The target is a CSD domain-containing protein from Vibrio.

Target sequence: MHRLKAQVTWFNQDKRFGFAVPDIVAVDVLINLNLLNTPELVLEVGDRVYVEFQQKDGAFYATNVIPL

Starting nanobody sequence: EVQLVESGGGLVQPGGSLTLSCAASGFDFDDSIMAWYRQAPGKKRELVAAIGSDGDEYYMDSVKGRFTISRDNAKNSVYLQMNSLRAEDTAVYYCARLVLDPEGSASWGQGTLVTVSS

Structure prediction before any mutation:
């Protein structure tokens, strides 16, 4: 899995779910913080993160998110 | 059983408009995150727009200002209003329920074809 720098482009605080776009790959990576065992992590639009992700069923899902 | 049924696709001239509809059943629609994806021949499926249970909306850059996603929880339906259509918007459009469990699968409809051509 690649770890890439990305920017959060949308985030729903109530669902703790959103999207980030890696700097070097034009895909929308789906982030669900509840599934990443990161109960204290808060993300907002514009935040810079490292993302690791995998492709499944035609979509890209974050497997790890690390704030910068 | 989750079911998503898209409709409203068709042939339209550049600059034209279409409204896509998606009827949903088999899950708690009111507490869902719904999306429209599209896939052009030979290309990867890409996210077009998403809408949260609270009505918060997301759009890819190339469709901002032209497309509007909406939902009607009373009808278990999600919509995509597409205006100012371009040849680049030609694709099969899929309604999706985003599944946030990595062991689950996203739920996809069968797709509805939109062709933008002179």
């Amino acid at each position: 899995m690649h770890r890439l720098k990305a920017q959060v482009t949308w985030f729903n605080q109530d669902k703790r779910f959103g999207f980030a776009v890696p700097d070097i790959v034009a895909v929308d990576v789906l982030i669900n913080l509840n599934l990443l065992n990161t109960p204290e992590l808060v993300l907002e639009v514009g935040d810079r993160v490292y993302v690791e992700f995998q492709q499944k069923d035609g979509a890209f899902y974050a497997t790890n998110v690390i704030p910068l | 059983e989750v079911q998503l049924v898209e409709s409203g696709g068709g042939l339209v001239q550049p600059g034209g408009s279409l409204t896509l509809s998606c009827a949903a059943s088999g899950f708690d629609f009111d507490d869902s995150i719904m999306a429209w994806y599209r896939q052009a021949p030979g290309k990867k499926r890409e996210l077009v727009a998403a809408i949260g249970s609270d009505g918060d909306e997301y759009y890819m850059d190339s469709v901002k200002g032209r497309f509007t996603i909406s939902r009607d929880n009373a009808k278990n339906s999600v919509y995509l209003q597409m205006n100012s259509l371009r040849a680049e918007d030609t694709a099969v459009y899929y309604c999706a329920r985003l599944v946030l469990d990595p062991e689950g699968s996203a739920s996809w409809g069968q797709g509805t074809l939109v062709t933008v051509s002179s």

All structures and binding effects described here are computed predictions, not measurements.

## Variant 1: Y58M

Y58M, in the binder's CDR2, is predicted to be tolerated, and the starting design remains the parent sequence. Tyrosine lies against target T9, W10 and F19 and hydrogen-bonds to target D28. Methionine keeps only the W10 contact. New contacts elsewhere, including a backbone hydrogen bond from binder L47 to target D28, may compensate.

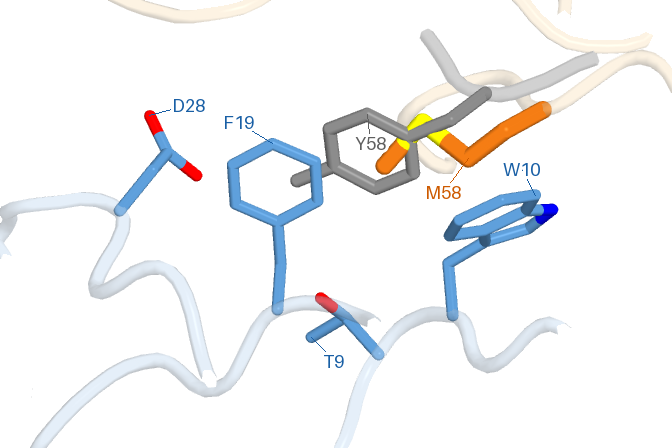
Y58M, with the old side chain in gray, the new one in orange, and target T9, W10, F19 and D28 in blue. Dashes in these pictures mark polar contacts in a single prediction; a bond that most other predictions lack is treated as absent in the text.

## Variant 2: D56I+S105M

D56I+S105M is predicted to leave binding about the same and is not kept. In CDR2, isoleucine loses aspartate's hydrogen bond to target W10 and only grazes that ring. In CDR3, methionine gives up serine's hydrogen bond to target D57 but rests against both K56 and D57, perhaps offsetting the polar losses.

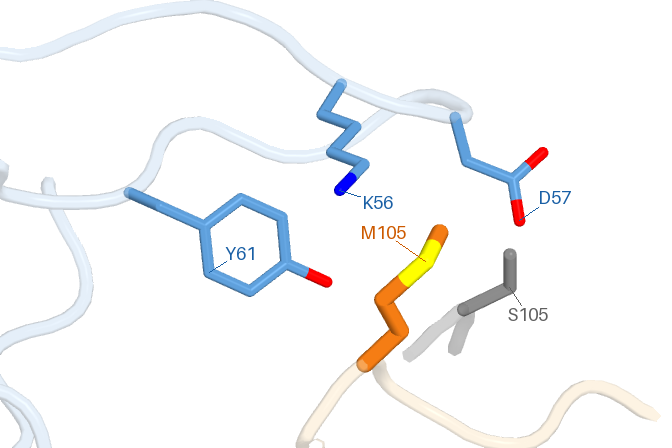
S105M beside target K56, D57 and Y61.

## Variant 3: G52N+D56Y+E57Q

G52N+D56Y+E57Q, all in CDR2, is predicted to impair binding, so the parent sequence stands. Before the edits, binder D56 hydrogen-bonds to target W10, which binder G52 and E57 lightly brush. The variant cannot be placed reliably on the target, so there are no new contacts to explain the result.

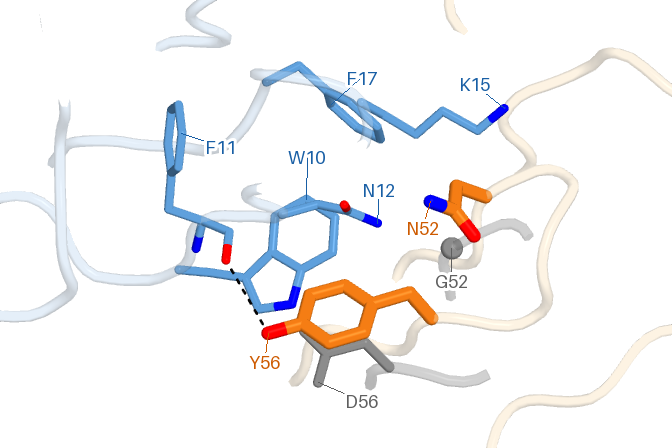
G52N+D56Y near target W10, N12, K15 and F17.

## Variant 4: I33Y+G52Y+L100H

I33Y+G52Y+L100H, one edit in each CDR, is predicted to be damaging and is dropped. In the parent sequence, binder I33 and L100 both lean on target F17, while binder G52 sits near target W10. Three new rings might crowd this aromatic surface, but the modelled placement is too uncertain to tell.

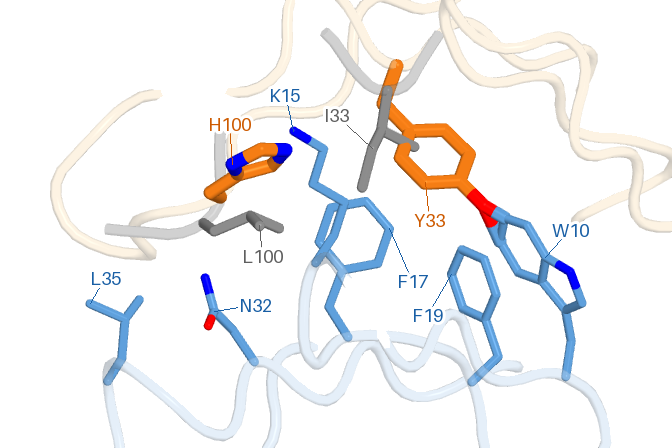
I33Y+L100H near target K15, F17, F19 and N32.

## Variant 5: I33L+Y58M+G104L

I33L+Y58M+G104L is predicted to bind far better and becomes the parent sequence. Binder L33 stays on target F17 but leaves K15. Binder M58 covers target W10 and F19, without tyrosine's contacts to T9 and D28, and binder L104 keeps glycine's backbone hydrogen bond to target K56.

Elsewhere, binder V99 meets target Y61, and target K15 exchanges its salt bridge with binder D31 for a hydrogen bond with binder S53. Y58M alone is neutral, which suggests that the gain needs at least one of the leucines.

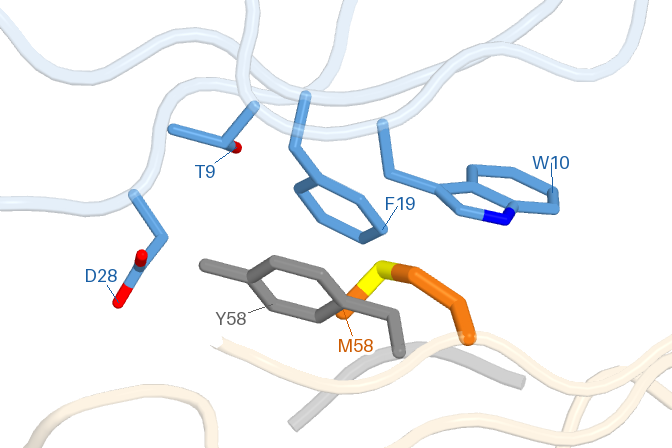
Y58M with target T9, W10, F19 and D28.

## Variant 6: V99S+D101G

V99S+D101G, in CDR3, is predicted to be advantageous, and both edits are carried forward. Serine has less contact with target Y61 than valine does, and binder position 101 still only skims target L35.

The neighbouring contacts shift, however. Binder P102 and E103 lose their backbone bonds to target K56, binder L104 and S105 engage target Y61, and binder A106 gains a backbone bond to target D57. The smaller residues may let the loop settle differently.

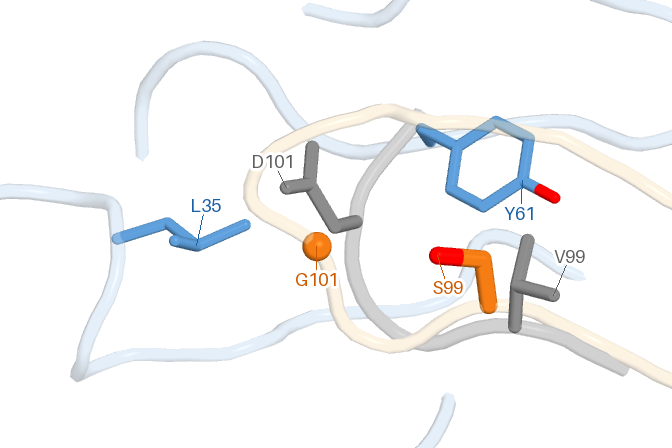
V99S+D101G beside target L35 and Y61.

## Variant 7: L33I+S99Y+S105I

L33I+S99Y+S105I is predicted to bind far worse and is discarded. Binder I33 gains target W10 and K15 but leaves L30, and binder Y99 finds no stable partner. Binder I105 lies against target K56 and Y61 without serine's backbone hydrogen bond to Y61. Losing that bond may matter, though no edit is isolated.

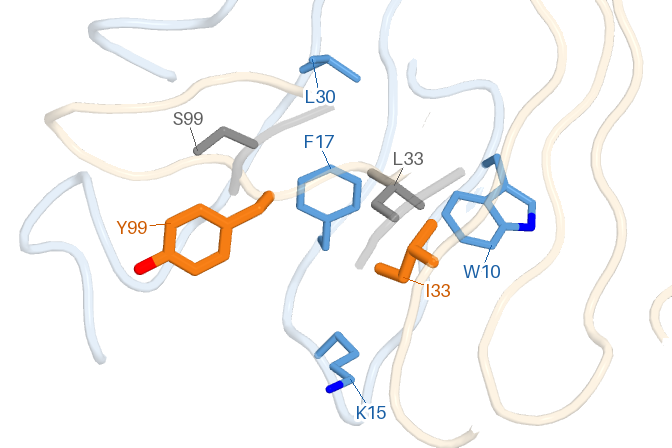
L33I+S99Y with target W10, K15, F17 and L30.

## Variant 8: S105F

S105F is predicted to improve binding and joins the parent sequence. Phenylalanine keeps the backbone hydrogen bond to target Y61. Binder S99 now nestles against that tyrosine and forms its own backbone bond to it, while binder M60 reaches target T9. Although binder L104 loses its bond to target K56, the new ring may favor a loop shape that fits Y61 more closely.

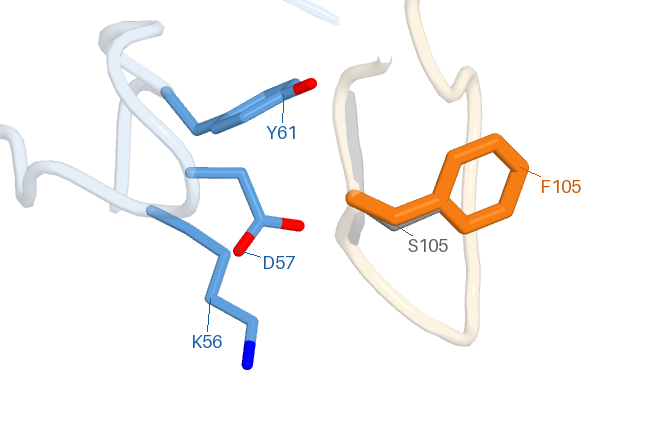
S105F beside target K56, D57 and Y61.

## Variant 9: D54G+S99T

D54G+S99T is predicted to be tolerated, leaving the parent sequence unchanged. Glycine removes a salt bridge to target K15, but binder D56 takes over that pairing. Threonine, small and hydroxyl-bearing like serine, preserves both the packing and the backbone bond with target Y61.

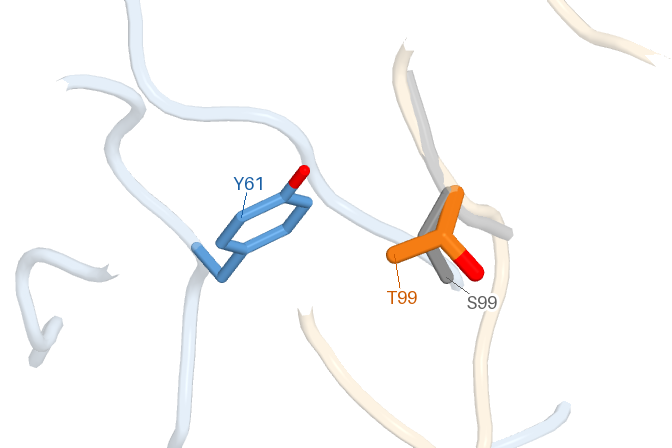
S99T beside target Y61.

## Variant 10: E57T+L104G

E57T+L104G is predicted to be severely damaging and is not kept. Threonine loses glutamate's backbone hydrogen bond to target W10, and glycine has no side chain to replace leucine against target Y61. Binder S99 also loses its bond to Y61, so the cost may come from loosening CDR2 and CDR3 together.

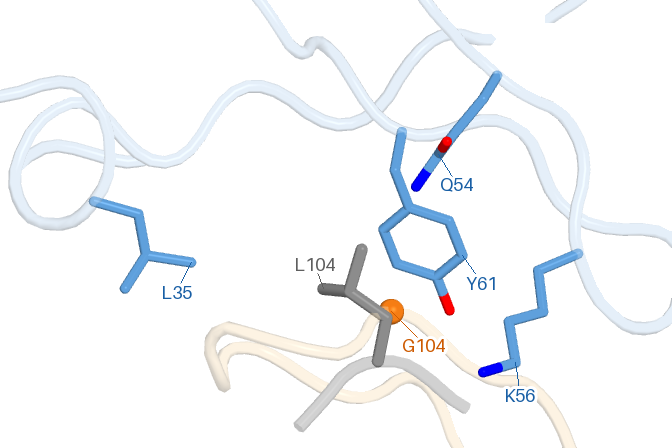
L104G near target L35, Q54, K56 and Y61.

## Variant 11: S53Q+M58V+L104S

With S53Q+M58V+L104S, the nanobody is predicted to bind far worse, and the parent sequence stays. Glutamine loses serine's slight contact with target K15, while valine still meets target W10 and binder S104 touches target K56 and Y61. The harm may be indirect, since binder M60, S99 and W108 lose their packing with target T9, Y61 and A59, respectively.

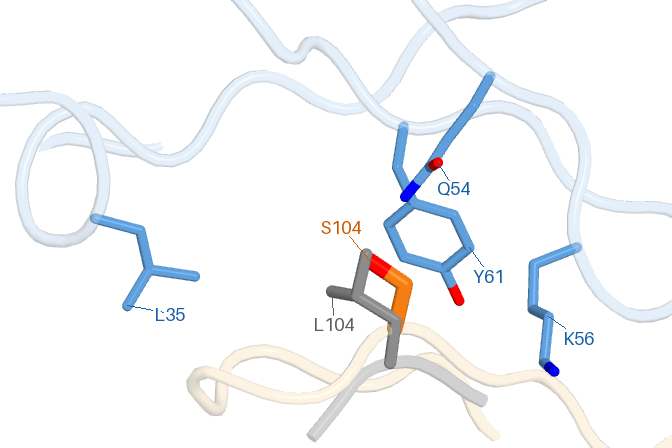
L104S near target L35, Q54, K56 and Y61.

## Variant 12: P102F+F105L

P102F+F105L is predicted to impair binding greatly and is set aside. Binder F102 makes fuller contact with target L35 than proline does, and binder L105 retains the backbone bond to target Y61. Binder M60 leaves target T9, but the contacts do not explain so large a decline.

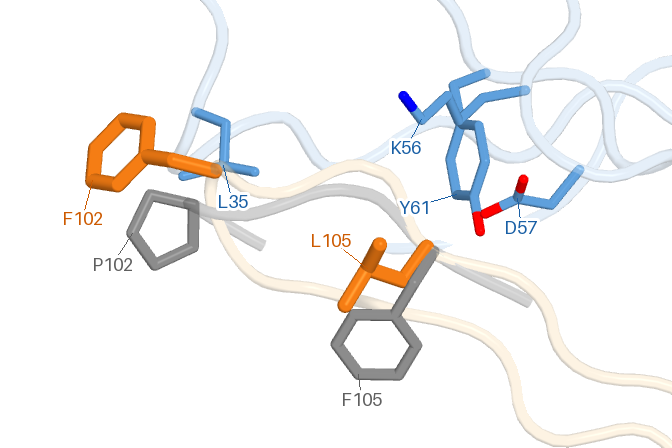
P102F+F105L with target L35, K56, D57 and Y61.

## Variant 13: G101S+L104G+F105S

G101S+L104G+F105S is predicted to be highly damaging and is dropped. Binder position 101 remains at the margin of the interface, but position 104 loses its packing with target Y61, position 105 its backbone bond, and binder S99 both. Removing two large hydrophobic side chains plausibly undoes the fit of CDR3 around that tyrosine.

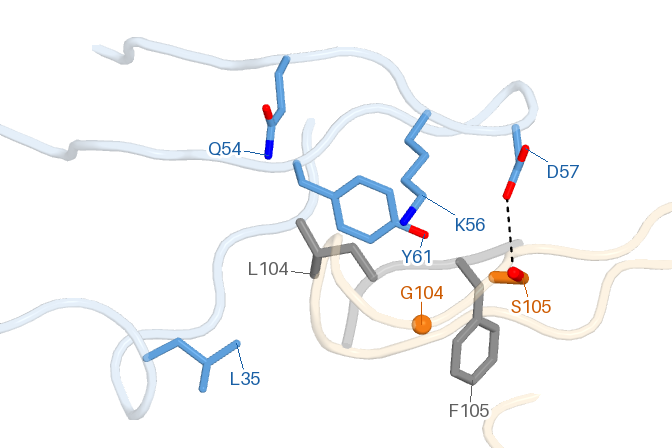
L104G+F105S near target K56, D57 and Y61.

## Variant 14: L33R+S53P+L98I

L33R+S53P+L98I is predicted to bind much worse, so the parent sequence holds. Arginine keeps target F17 but loses L30, bringing a charge to a hydrophobic patch. Proline makes no lasting contact, and isoleucine scarcely reaches target F19, where leucine sits snugly. Binder S99 also disengages from target Y61. Any of these changes could contribute.

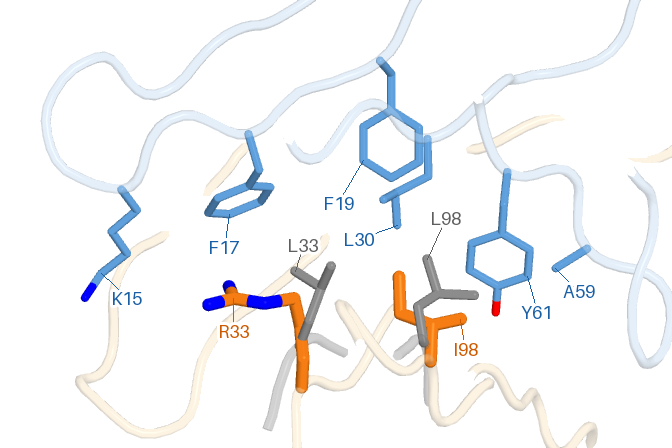
L33R+L98I with target F17, F19, L30 and Y61.

## Variant 15: S53Y+S99K+A106V

S53Y+S99K+A106V is predicted to impair binding sharply and is discarded. Tyrosine gains packing with target K15, and valine trades alanine's contacts with target D57 for A59 and Y61. Lysine loses both of serine's interactions with target Y61. As in variant 7, a large side chain seems a poor fit at binder position 99, though other edits accompany it each time.

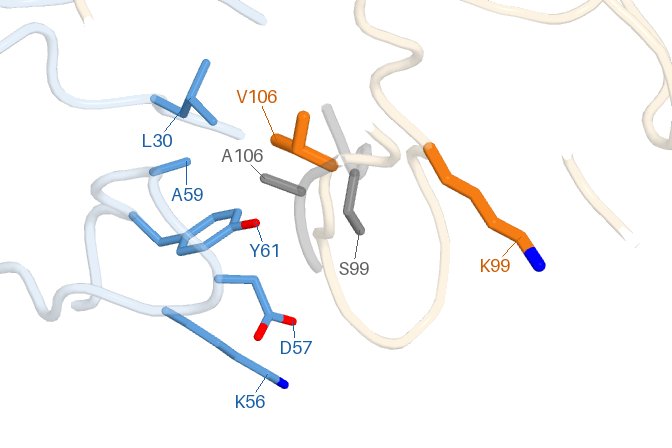
S99K+A106V near target D57, A59 and Y61.

## Variant 16: L104Y

L104Y is predicted to bind worse and is not kept. Where leucine rests on target Y61, tyrosine also reaches target L35 and K56 and hydrogen-bonds to the backbone of target A62. Yet binder S99 loses its packing and backbone bond with Y61. The larger ring appears to gain contacts at the expense of the rest of the loop.

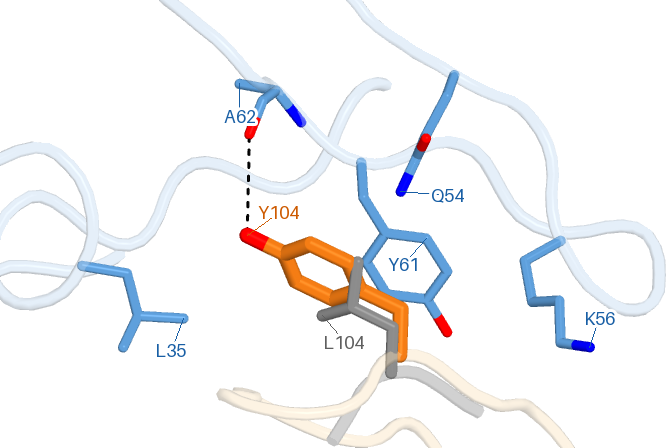
L104Y with target L35, K56, Y61 and A62.

## Variant 17: D56Y

D56Y is predicted to be tolerated, and the parent sequence remains. Aspartate's hydrogen bond to target N12 gives way to ring packing against target W10 and N12, apparently an even trade. This hints that D56Y alone does not account for variant 3, although the parent sequence differs there.

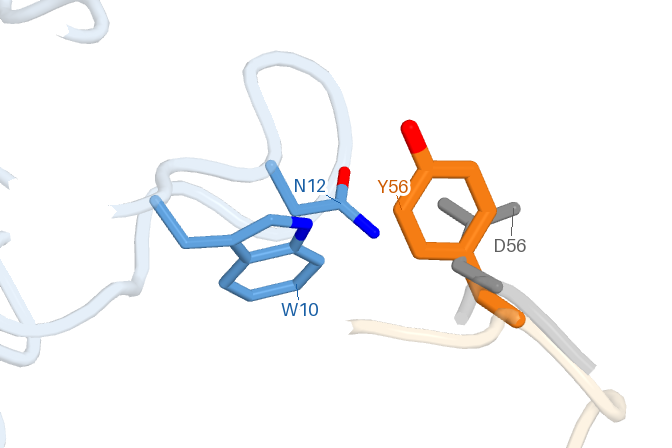
D56Y beside target W10 and N12.

## Variant 18: L98V

L98V is predicted to be damaging and is dropped. The shorter valine loses leucine's contact with target F19 and touches target Y61 instead. Binder S99 comes away from Y61, and binder L33 from target L30. Leucine's reach seems important for covering F19, consistent with isoleucine's faint contact in variant 14.

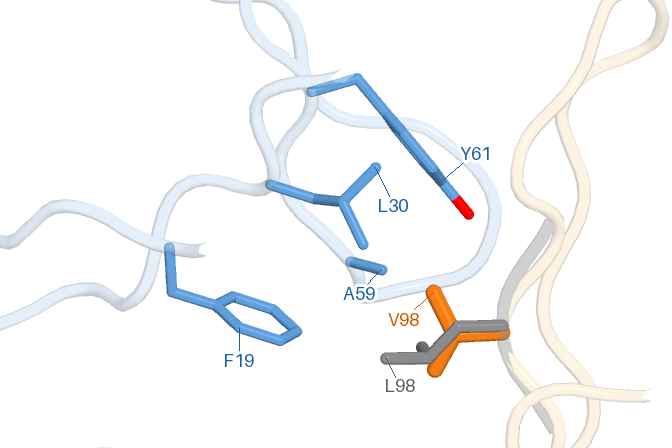
L98V with target F19, L30, A59 and Y61.

## What the predictions favor

The best design overall is variant 8, which carries I33L+Y58M+V99S+D101G+G104L+S105F. It is predicted to bind far better than the starting nanobody, and its interface is modelled with confidence.

Final sequence: EVQLVESGGGLVQPGGSLTLSCAASGFDFDDSLMAWYRQAPGKKRELVAAIGSDGDEMYMDSVKGRFTISRDNAKNSVYLQMNSLRAEDTAVYYCARLSLGPELFASWGQGTLVTVSS

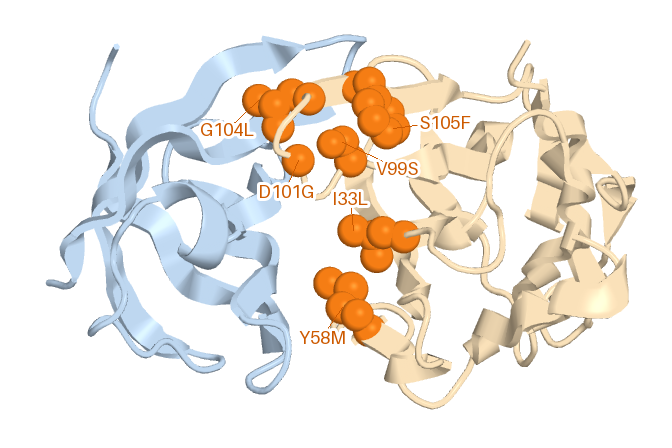
The whole final complex, with the target in pale blue, the binder in pale orange, and side chains that differ from the start as orange spheres.

The predictions favor a binder that covers the target's aromatic surface with aliphatic side chains. Binder L33 and L100 lie on target F17 and L30, binder L47 and L98 on target F19, and binder M58 on target W10.

They also favor a CDR3 fitted around target Y61, with serine or threonine at binder position 99, leucine at 104 and phenylalanine at 105. Positions 99 and 105 hydrogen-bond through the backbone, so their side chains probably matter partly by shaping the loop. Binder A106 and W108 extend the interface along target D57 to A59.

There is more freedom at binder positions 54 and 56, where either aspartate can pair with target K15 and position 56 accepts tyrosine. The single edits argue against shortening binder L98 to valine or enlarging L104 to tyrosine. Less directly, the combined edits argue against large residues at binder position 99, very small ones at 104, arginine at 33 and replacing F105. Above all, the predictions favor keeping the fit around target Y61 over adding contacts that disturb it.